Mutating a helical minibinder against a CENP-V/GFA domain

A loop methionine, flanked by a valine and a proline, stood out in the binding site of this CENP-V/GFA domain-containing protein from Sordariomycetes. A 90-residue minibinder lay against it with two helices. All structures and binding effects described here were predicted by computation, and none was measured in a laboratory.

Target sequence: MTTKGSCACGAIAYQFEGEAATKALCHCIDCQKWTGGAFTSNAVVPRTAFSVTKGTPRTWDAVGASGKINKHFFCGDCGSSLYTELEVMPDVTCVKAGGLDGGAASLDGVINVEFYTKDRVSYLGEAQDAQQMTHFG

Starting binder: GDAELLQKAYQEIFILGFQVAQDATPEDDEKIKRVSRAFFEGKASKKTLRYAIRETARVRKLEKSGKVSKEDIKRMRKEILAELDRRVRQ

The predicted pose of the binder on its target:
Amino acid sequence: MTTKGSCACGAIAYQFEGEAATKALCHCIDCQKWTGGAFTSNAVVPRTAFSVTKGTPRTWDAVGASGKINKHFFCGDCGSSLYTELEVMPDVTCVKAGGLDGGAASLDGVINVEFYTKDRVSYLGEAQDAQQMTHFG
Amino acid sequence: GDAELLQKAYQEIFILGFQVAQDATPEDDEKIKRVSRAFFEGKASKKTLRYAIRETARVRKLEKSGKVSKEDIKRMRKEILAELDRRVRQ
């Protein structure tokens, strides 16, 4: 199974093979500012299963609370947030599920964990059965 | 099935990695990387997968109880990681 994503303007396309190993929401302030939303929805996939098929993303290195780098990949033309690479877990790619081409079908499904729930906005509740993490831990 | 066991165990070590990363030494960082890779590549035994699921769940219950100190919880998670690392290196 191949899952495809793209930026809003179409300059960048990417894909991953197989199913996500983990689906996560991150409520941290960086995710809120970077996307302009209340959180990021993440499909965590093997780095070897992920590829950019069109264009070249721009990057930004954010330093997390642990001092570890979270490299952000985005479209330089339209600003779409695409995926991140975490120093903590170098063998995975965290695909921002909002960029996947399935719309609600790509965003739906079981959420396994929510990170940075201390920053979760008050109008959102907990995802059903998801592990709740105040920070990353 | 075996695929479901691996998926659940990987989810637990993915979370464990972030939990430990808060106070990780360079050695802890290397353990996280080795364990994550081994689980991800399907190289961990079924006993190791079950250990990961059972022990992370046990510590999570202790944490929710509020009866165990924050420092003890962190130590327990590092102990789980160390044991997983030992198992995947054999």
């Amino acid at each position: 199974m191949t899952t495809k994503g793209s930026c809003a303007c179409g300059a960048i396309a990417y894909q991953f093979e197989g199913e996500a190993a983990t689906k996560a929401l991150c409520h941290c302030i960086d995710c809120q500012k970077w996307t302009g939303g209340a959180f990021t929805s993440n499909a965590v996939v093997p780095r070897t299963a992920f590829s950019v098929t069109k264009g070249t993303p721009r990057t930004w290195d954010a330093v997390g609370a642990s001092g570890k780098i979270n490299k952000h990949f985005f479209c330089g033309d339209c600003g779409s947030s695409l995926y991140t690479e975490l120093e903590v877990m170098p063998d995975v790619t965290c695909v921002k599920a909002g960029g996947l081409d399935g719309g609600a079908a790509s965003l739906d499904g079981v959420i396994n964990v929510e990170f940075y729930t201390k920053d979760r906005v008050s109008y959102l509740g907990e995802a059903q059965d998801a592990q709740q993490m105040t920070h990353f831990g | 099935g075996d695929a479901e066991l691996l998926q659940k165990a990987y989810q637990e070590i993915f979370i464990l990695g972030f939990q430990v990363a808060q106070d990780a030494t360079p050695e802890d960082d290397e353990k996280i990387k080795r364990v994550s890779r081994a689980f991800f590549e399907g190289k961990a035994s079924k006993k190791t997968l079950r250990y990961a699921i059972r022990e992370t769940a046990r510590v999570r219950k202790l944490e929710k109880s509020g009866k165990v100190s924050k420092e003890d919880i962190k130590r327990m998670r590092k102990e789980i990681l160390a044991e997983l690392d030992r198992r995947v290196r054999q």

That methionine, M89, belonged to a nonpolar stretch of the target that included V44, L86, V88, F115 and F136. Binder helix 1 covered it with F14 and F18, while Q11 and I15 met neighboring target residues. Helix 2 placed S36 on target M89 and F40 on target P46, and its D29 formed a salt bridge with target K68. Each variant was built from, and compared with, the best design up to that point, called the template.

1. Q11→Y was predicted to be strongly deleterious. In helix 1, the glutamine had rested against target T22 and N112 and hydrogen-bonded to the latter. With tyrosine, the binder could not be placed reliably on the target. The large ring may not have fitted that space, but there were no dependable contacts to check this against.

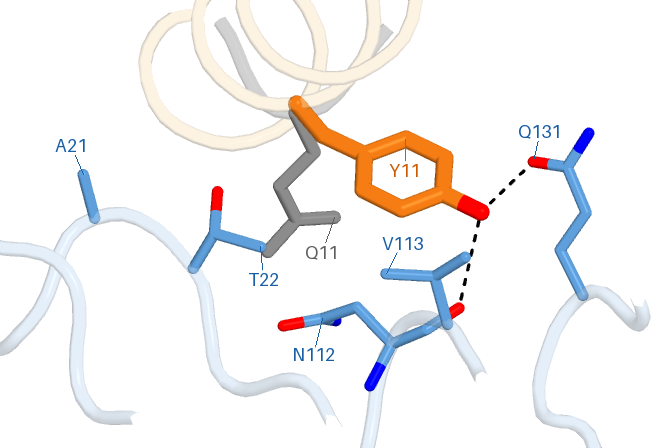
Q11→Y near target T22, N112 and V113, with the old side chain in gray, the new one in orange and target residues in blue. Dashes in these pictures mark polar contacts in a single prediction; the text goes by what most predictions agree on, which may be fewer bonds.

2. Q11→H/F18→L came out far ahead in the prediction and became the template. H11 hydrogen-bonded to target T22 and lay against N112 and V113. Further along helix 1, F18 had touched target L86, V88, M89, F115 and F136, whereas leucine kept only the two aromatic partners. Binder Q7 gained a hydrogen bond to the backbone of target A21, and binder E12 and R60 lost theirs to target Q131. The smaller leucine may have let the helix settle differently, though neither mutation was tested alone.

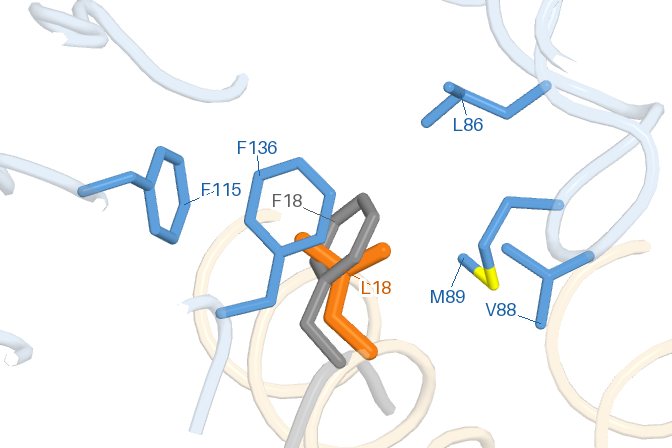
F18→L with target L86, V88, M89, F115 and F136.

3. F14→Y was predicted to be neutral, so the template stayed. From the middle of helix 1, phenylalanine had contacted target T22, V44, L86, M89, V92 and F115. Tyrosine retained all but L86, suggesting that the pocket could accommodate a hydroxyl as long as the ring remained.

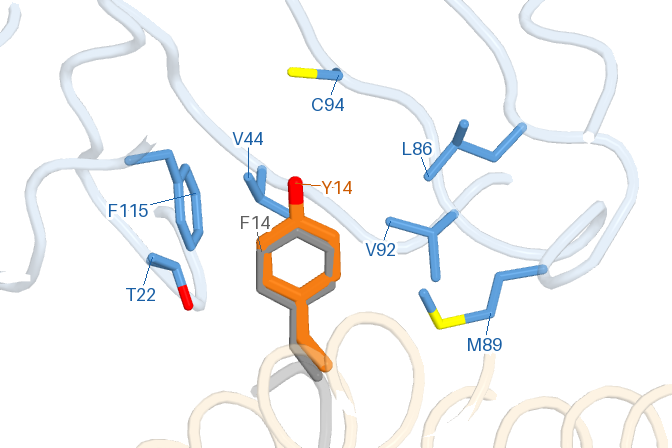
F14→Y among target T22, V44, L86, M89, V92 and F115.

4. G17→V/R60→S came out level in the prediction and was not kept. In helix 1, valine made proper contact with target M89, which glycine had only grazed. In helix 3, serine gave up the arginine's contact with target Q131. The two effects may have cancelled, or both may have been small.

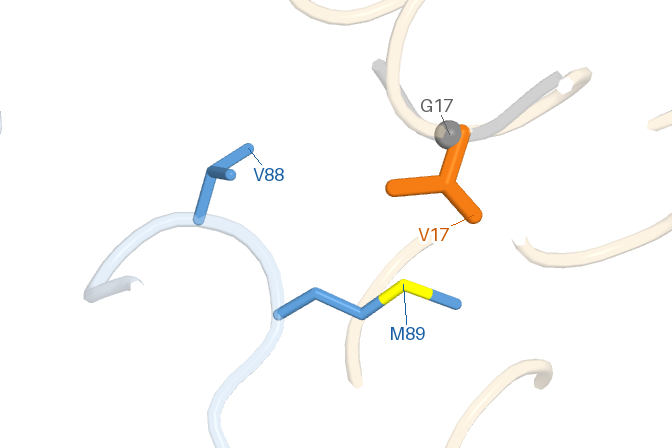
G17→V beside target V88 and M89.

5. With A21→K in binder helix 1, the variant came out behind in the prediction. Alanine and lysine both lay against target V88, so the contacts offered little explanation, although binder K33 lost touch with target P90. A long, charged side chain may have been a poorer neighbor for valine than a methyl group.

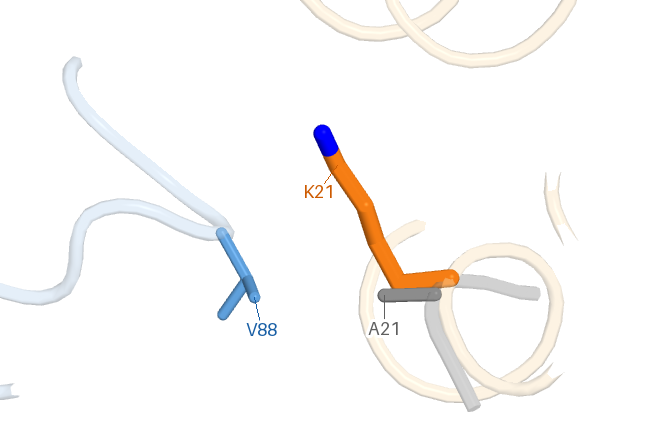
Binder A21→K beside target V88.

6. Q7→Y/I15→Y, both in helix 1, fell far behind in the prediction. Y7 touched target E19 in place of the glutamine's hydrogen bond to the backbone of target A21. Y15 kept the isoleucine's target partners, V113, F115 and M133, and added Q131. The lost bond or crowding at position 15 could have been responsible, and the pair did not separate them.

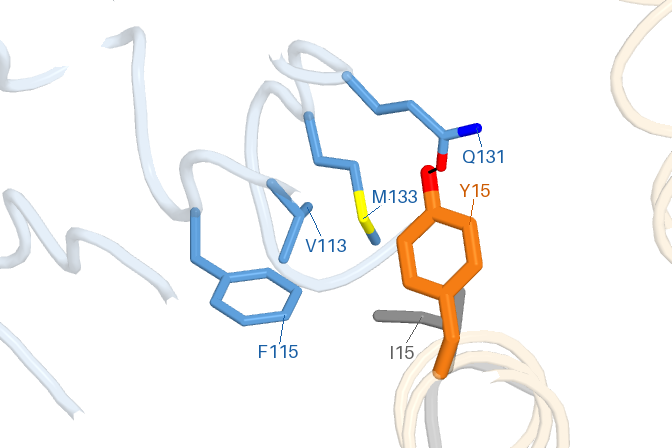
I15→Y with target V113, F115, Q131 and M133.

7. L18→E was predicted to be highly deleterious. Leucine had sat against target F115 and F136, and glutamate reached only F136. The likely cost was that of drawing a carboxylate out of water and setting it beside aromatic rings with no charged partner.

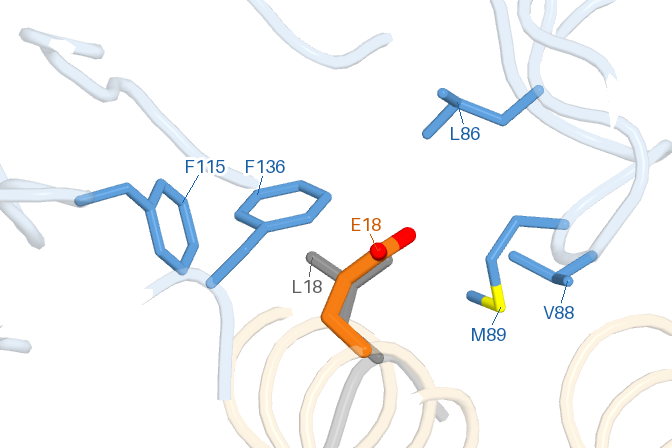
L18→E near target M89, F115 and F136.

8. The prediction put H11→M/S36→Y behind the template. Methionine touched target N112, V113 and Q131 but lacked the histidine's hydrogen bond to T22. In helix 2, tyrosine stayed on target M89 and reached V92, while losing the serine's hydrogen bond to target D91. Binder F14 also lost target T22 and V92, and binder Q7 its backbone bond. Together, the mutations appeared to trade well-placed polar contacts for less useful bulk.

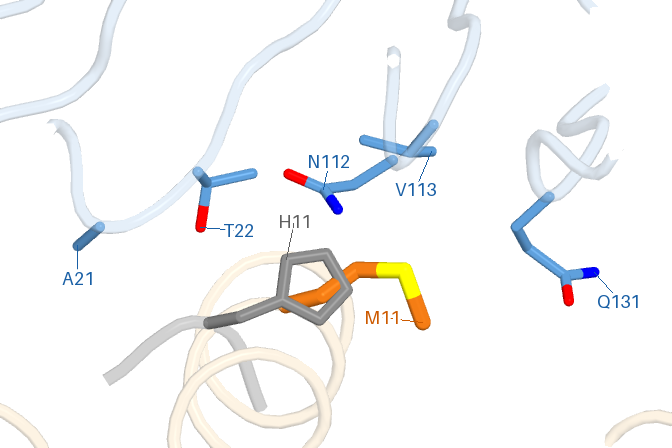
H11→M with target T22, N112, V113 and Q131.

9. I32→R, in helix 2, was neutral in the prediction and was not carried forward. Isoleucine had only brushed target V88 and M89, whereas arginine leaned on V88 and hydrogen-bonded to its backbone. The new bond perhaps only repaid the cost of fixing a flexible, well-hydrated side chain in place.

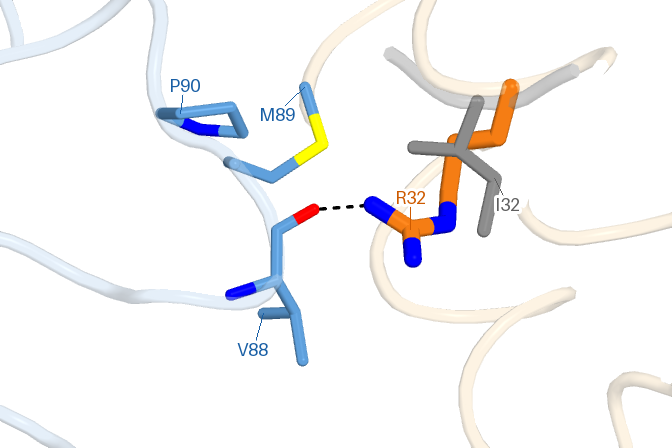
I32→R beside target V88, M89 and P90.

10. F14→I was predicted to be deleterious. Isoleucine held on to target V44, M89 and V92 but no longer reached T22, L86 or F115. Being hydrophobic was apparently not enough here, since the shorter, branched side chain spanned less of the pocket than either aromatic ring had.

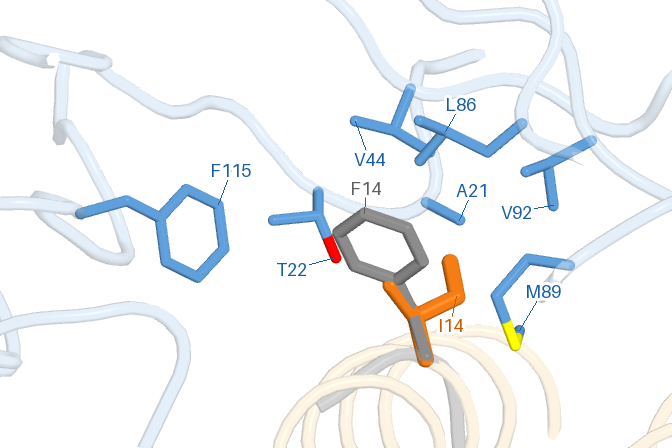
F14→I among target T22, V44, L86, M89, V92 and F115.

11. F40→D/R60→L came out behind in the prediction. In helix 2, F40 had covered target P46 and V92. Aspartate kept P46 and hydrogen-bonded to target T48, but brought its negative charge close to target D91. L60 scarcely reached target Q131, the arginine's former partner, and binder Q7 and Q19 also lost contacts. Charge repulsion and the missing ring were plausible causes, although the second mutation prevented a firm assignment.

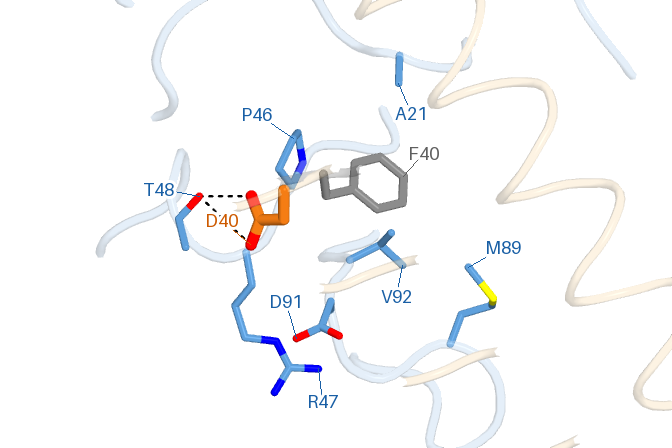
F40→D with target P46, T48, D91 and V92.

12. F40→E was predicted to be strongly deleterious. Glutamate likewise touched target P46 and bonded to T48 while letting go of V92, and binder Q7 again lost its bond to the target backbone. As a single mutation, it suggested that a new hydrogen bond could not replace the ring on this nonpolar patch.

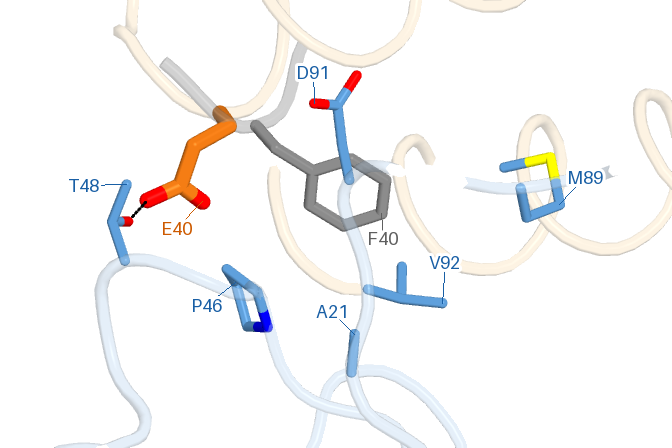
F40→E with target P46, T48, D91 and V92.

13. K33→I/S36→Q, both in helix 2, ended up behind the template in the prediction. Isoleucine met target P90 as lysine had, and glutamine met target M89 as serine had. The one visible loss was the serine's hydrogen bond to target D91. That echoed variant 8, but position 36 was never changed alone, so a preference for serine remained tentative.

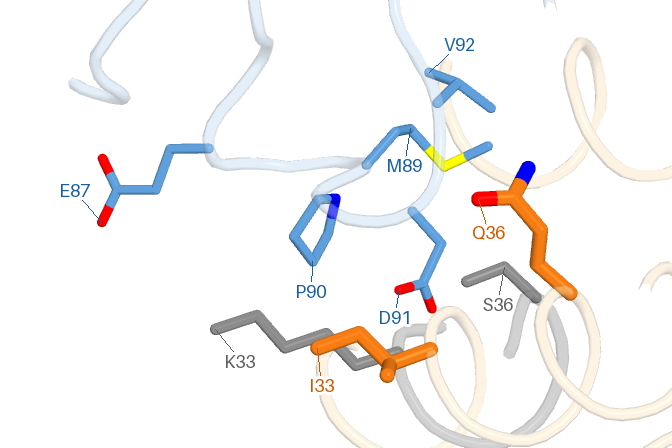
K33→I/S36→Q along target M89, P90 and D91.

14. F40→K came out far behind in the prediction. Lysine formed a salt bridge with target D91 but abandoned P46 and V92. Binder R37 lost its own contact with D91, and binder Q7 its backbone bond. With both charges faring badly at position 40, the loss of nonpolar coverage looked a better explanation than repulsion alone.

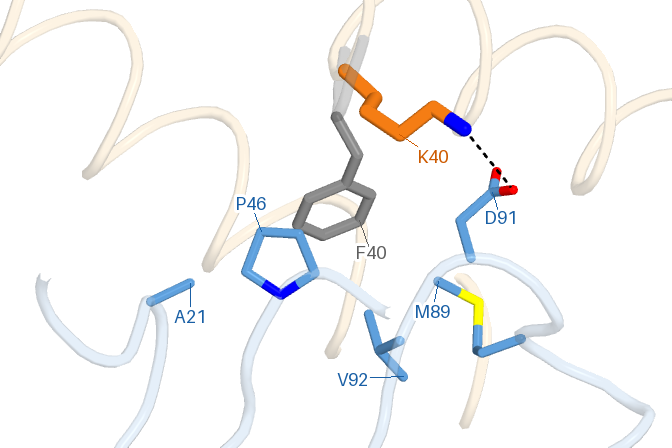
F40→K near target P46, D91 and V92.

15. F14→S was predicted to be severely deleterious. No trustworthy arrangement of the complex emerged. A small, polar serine would presumably leave vacant the space that the ring had filled among target V44, L86, M89 and F115, in keeping with the milder setback from isoleucine.

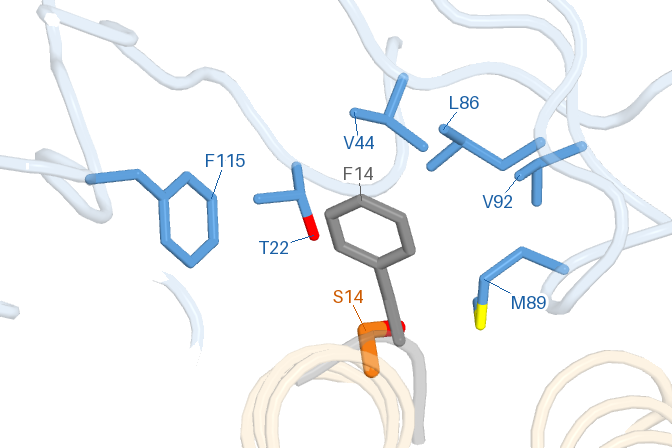
F14→S with target V44, L86, M89, V92 and F115.

16. Q7→R/D29→L landed far behind in the prediction. In the template, Q7 had bonded to the backbone of target A21, and D29 in helix 2 had paired with target K68. The variant had no reliable placement on the target, so its contacts could not show which mutation was at fault.

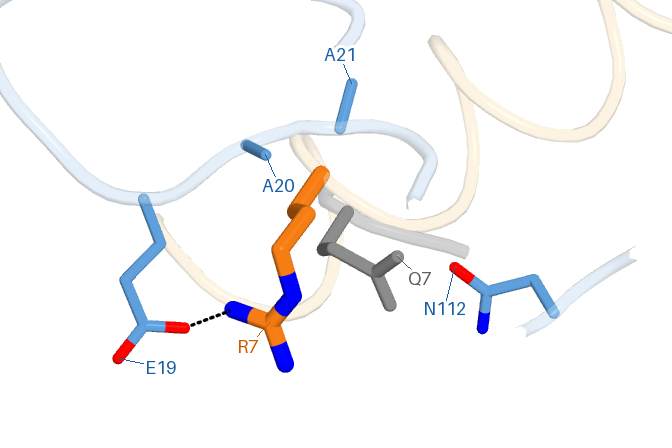
Q7→R near target E19, A20, A21 and N112.

17. Y10→M was predicted to be beneficial and joined H11 and L18 in the template. Both residues at this helix 1 position rested on target A21. The differences lay elsewhere: binder L18 gained target M89 and binder F40 gained target A21, while binder F14 lost target V92. The slimmer, more flexible methionine may have let its neighbors fit more closely.

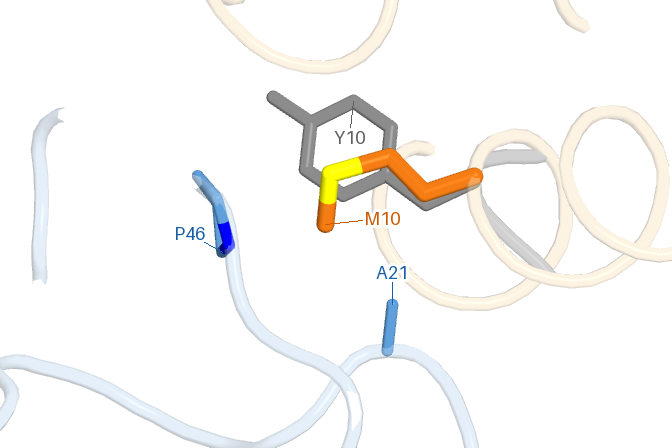
Y10→M beside target A21 and P46.

18. Q7→R came out ahead in the prediction and was carried forward. In the M10 template, glutamine had touched target A21 and bonded to the backbone of target A20. Arginine both touched A21 and bonded to its backbone, and binder F40 gained target V45. Arginine's long reach and hydrogen-bond donors plausibly suited this stretch of backbone. The result cast suspicion on D29→L in variant 16, although the templates differed at position 10.

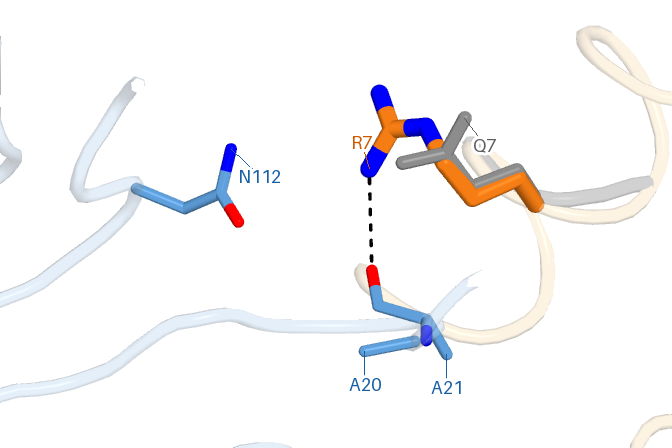
Q7→R with target A20, A21 and N112.

19. H11→S/F40→L was predicted to be strongly deleterious. H11 had bonded to target T22 and touched N112, while F40 had covered target A21, V45, P46 and V92. The complex could no longer be modelled with confidence. Shortening both side chains may have loosened two anchors at once, but their separate shares were unknown.

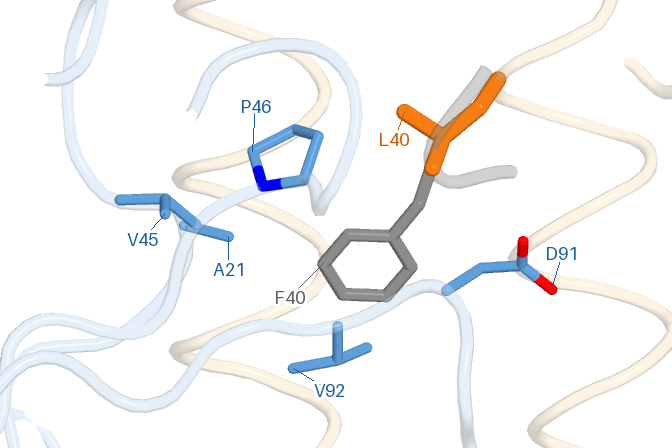
F40→L, laid onto the template's pose, with target A21, V45, P46, D91 and V92.

The best design overall was variant 18, carrying Q7→R/Y10→M/Q11→H/F18→L. It came out far ahead of the starting binder in the prediction, with a confidently modelled interface.

Final binder: GDAELLRKAMHEIFILGLQVAQDATPEDDEKIKRVSRAFFEGKASKKTLRYAIRETARVRKLEKSGKVSKEDIKRMRKEILAELDRRVRQ

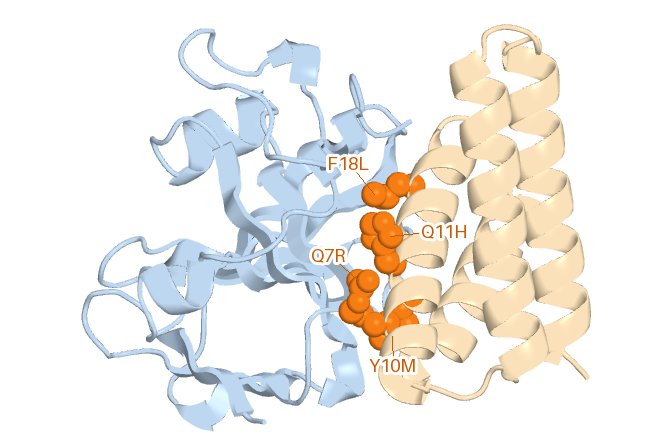
The whole final complex, with the target in pale blue, the binder in pale orange and the side chains that differ from the start as orange spheres.

For this target, the predictions favored a binder built around two aromatic side chains. Position 14 needed phenylalanine or tyrosine in the pocket formed by target V44, M89, V92 and F115, and position 40 did best with phenylalanine over target P46 and V92. Nonpolar residues completed helix 1: methionine at 10, isoleucine at 15, leucine at 18 and a small alanine at 21. The favored polar contacts were arginine at 7 to the target backbone, histidine at 11 to target T22, and probably aspartate at 29 to target K68. H11 and L18 earned their place as a pair, and the support for I15, D29 and a small S36 came only from double mutations.

The predictions argued against charge at binder position 40, glutamate at 18, lysine at 21, a smaller side chain at 14 and tyrosine at 11. Extra contacts from positions 17 and 32 brought no predicted gain in the variants tried, and a new hydrogen bond or salt bridge at position 40 did not make up for uncovering the target's nonpolar surface.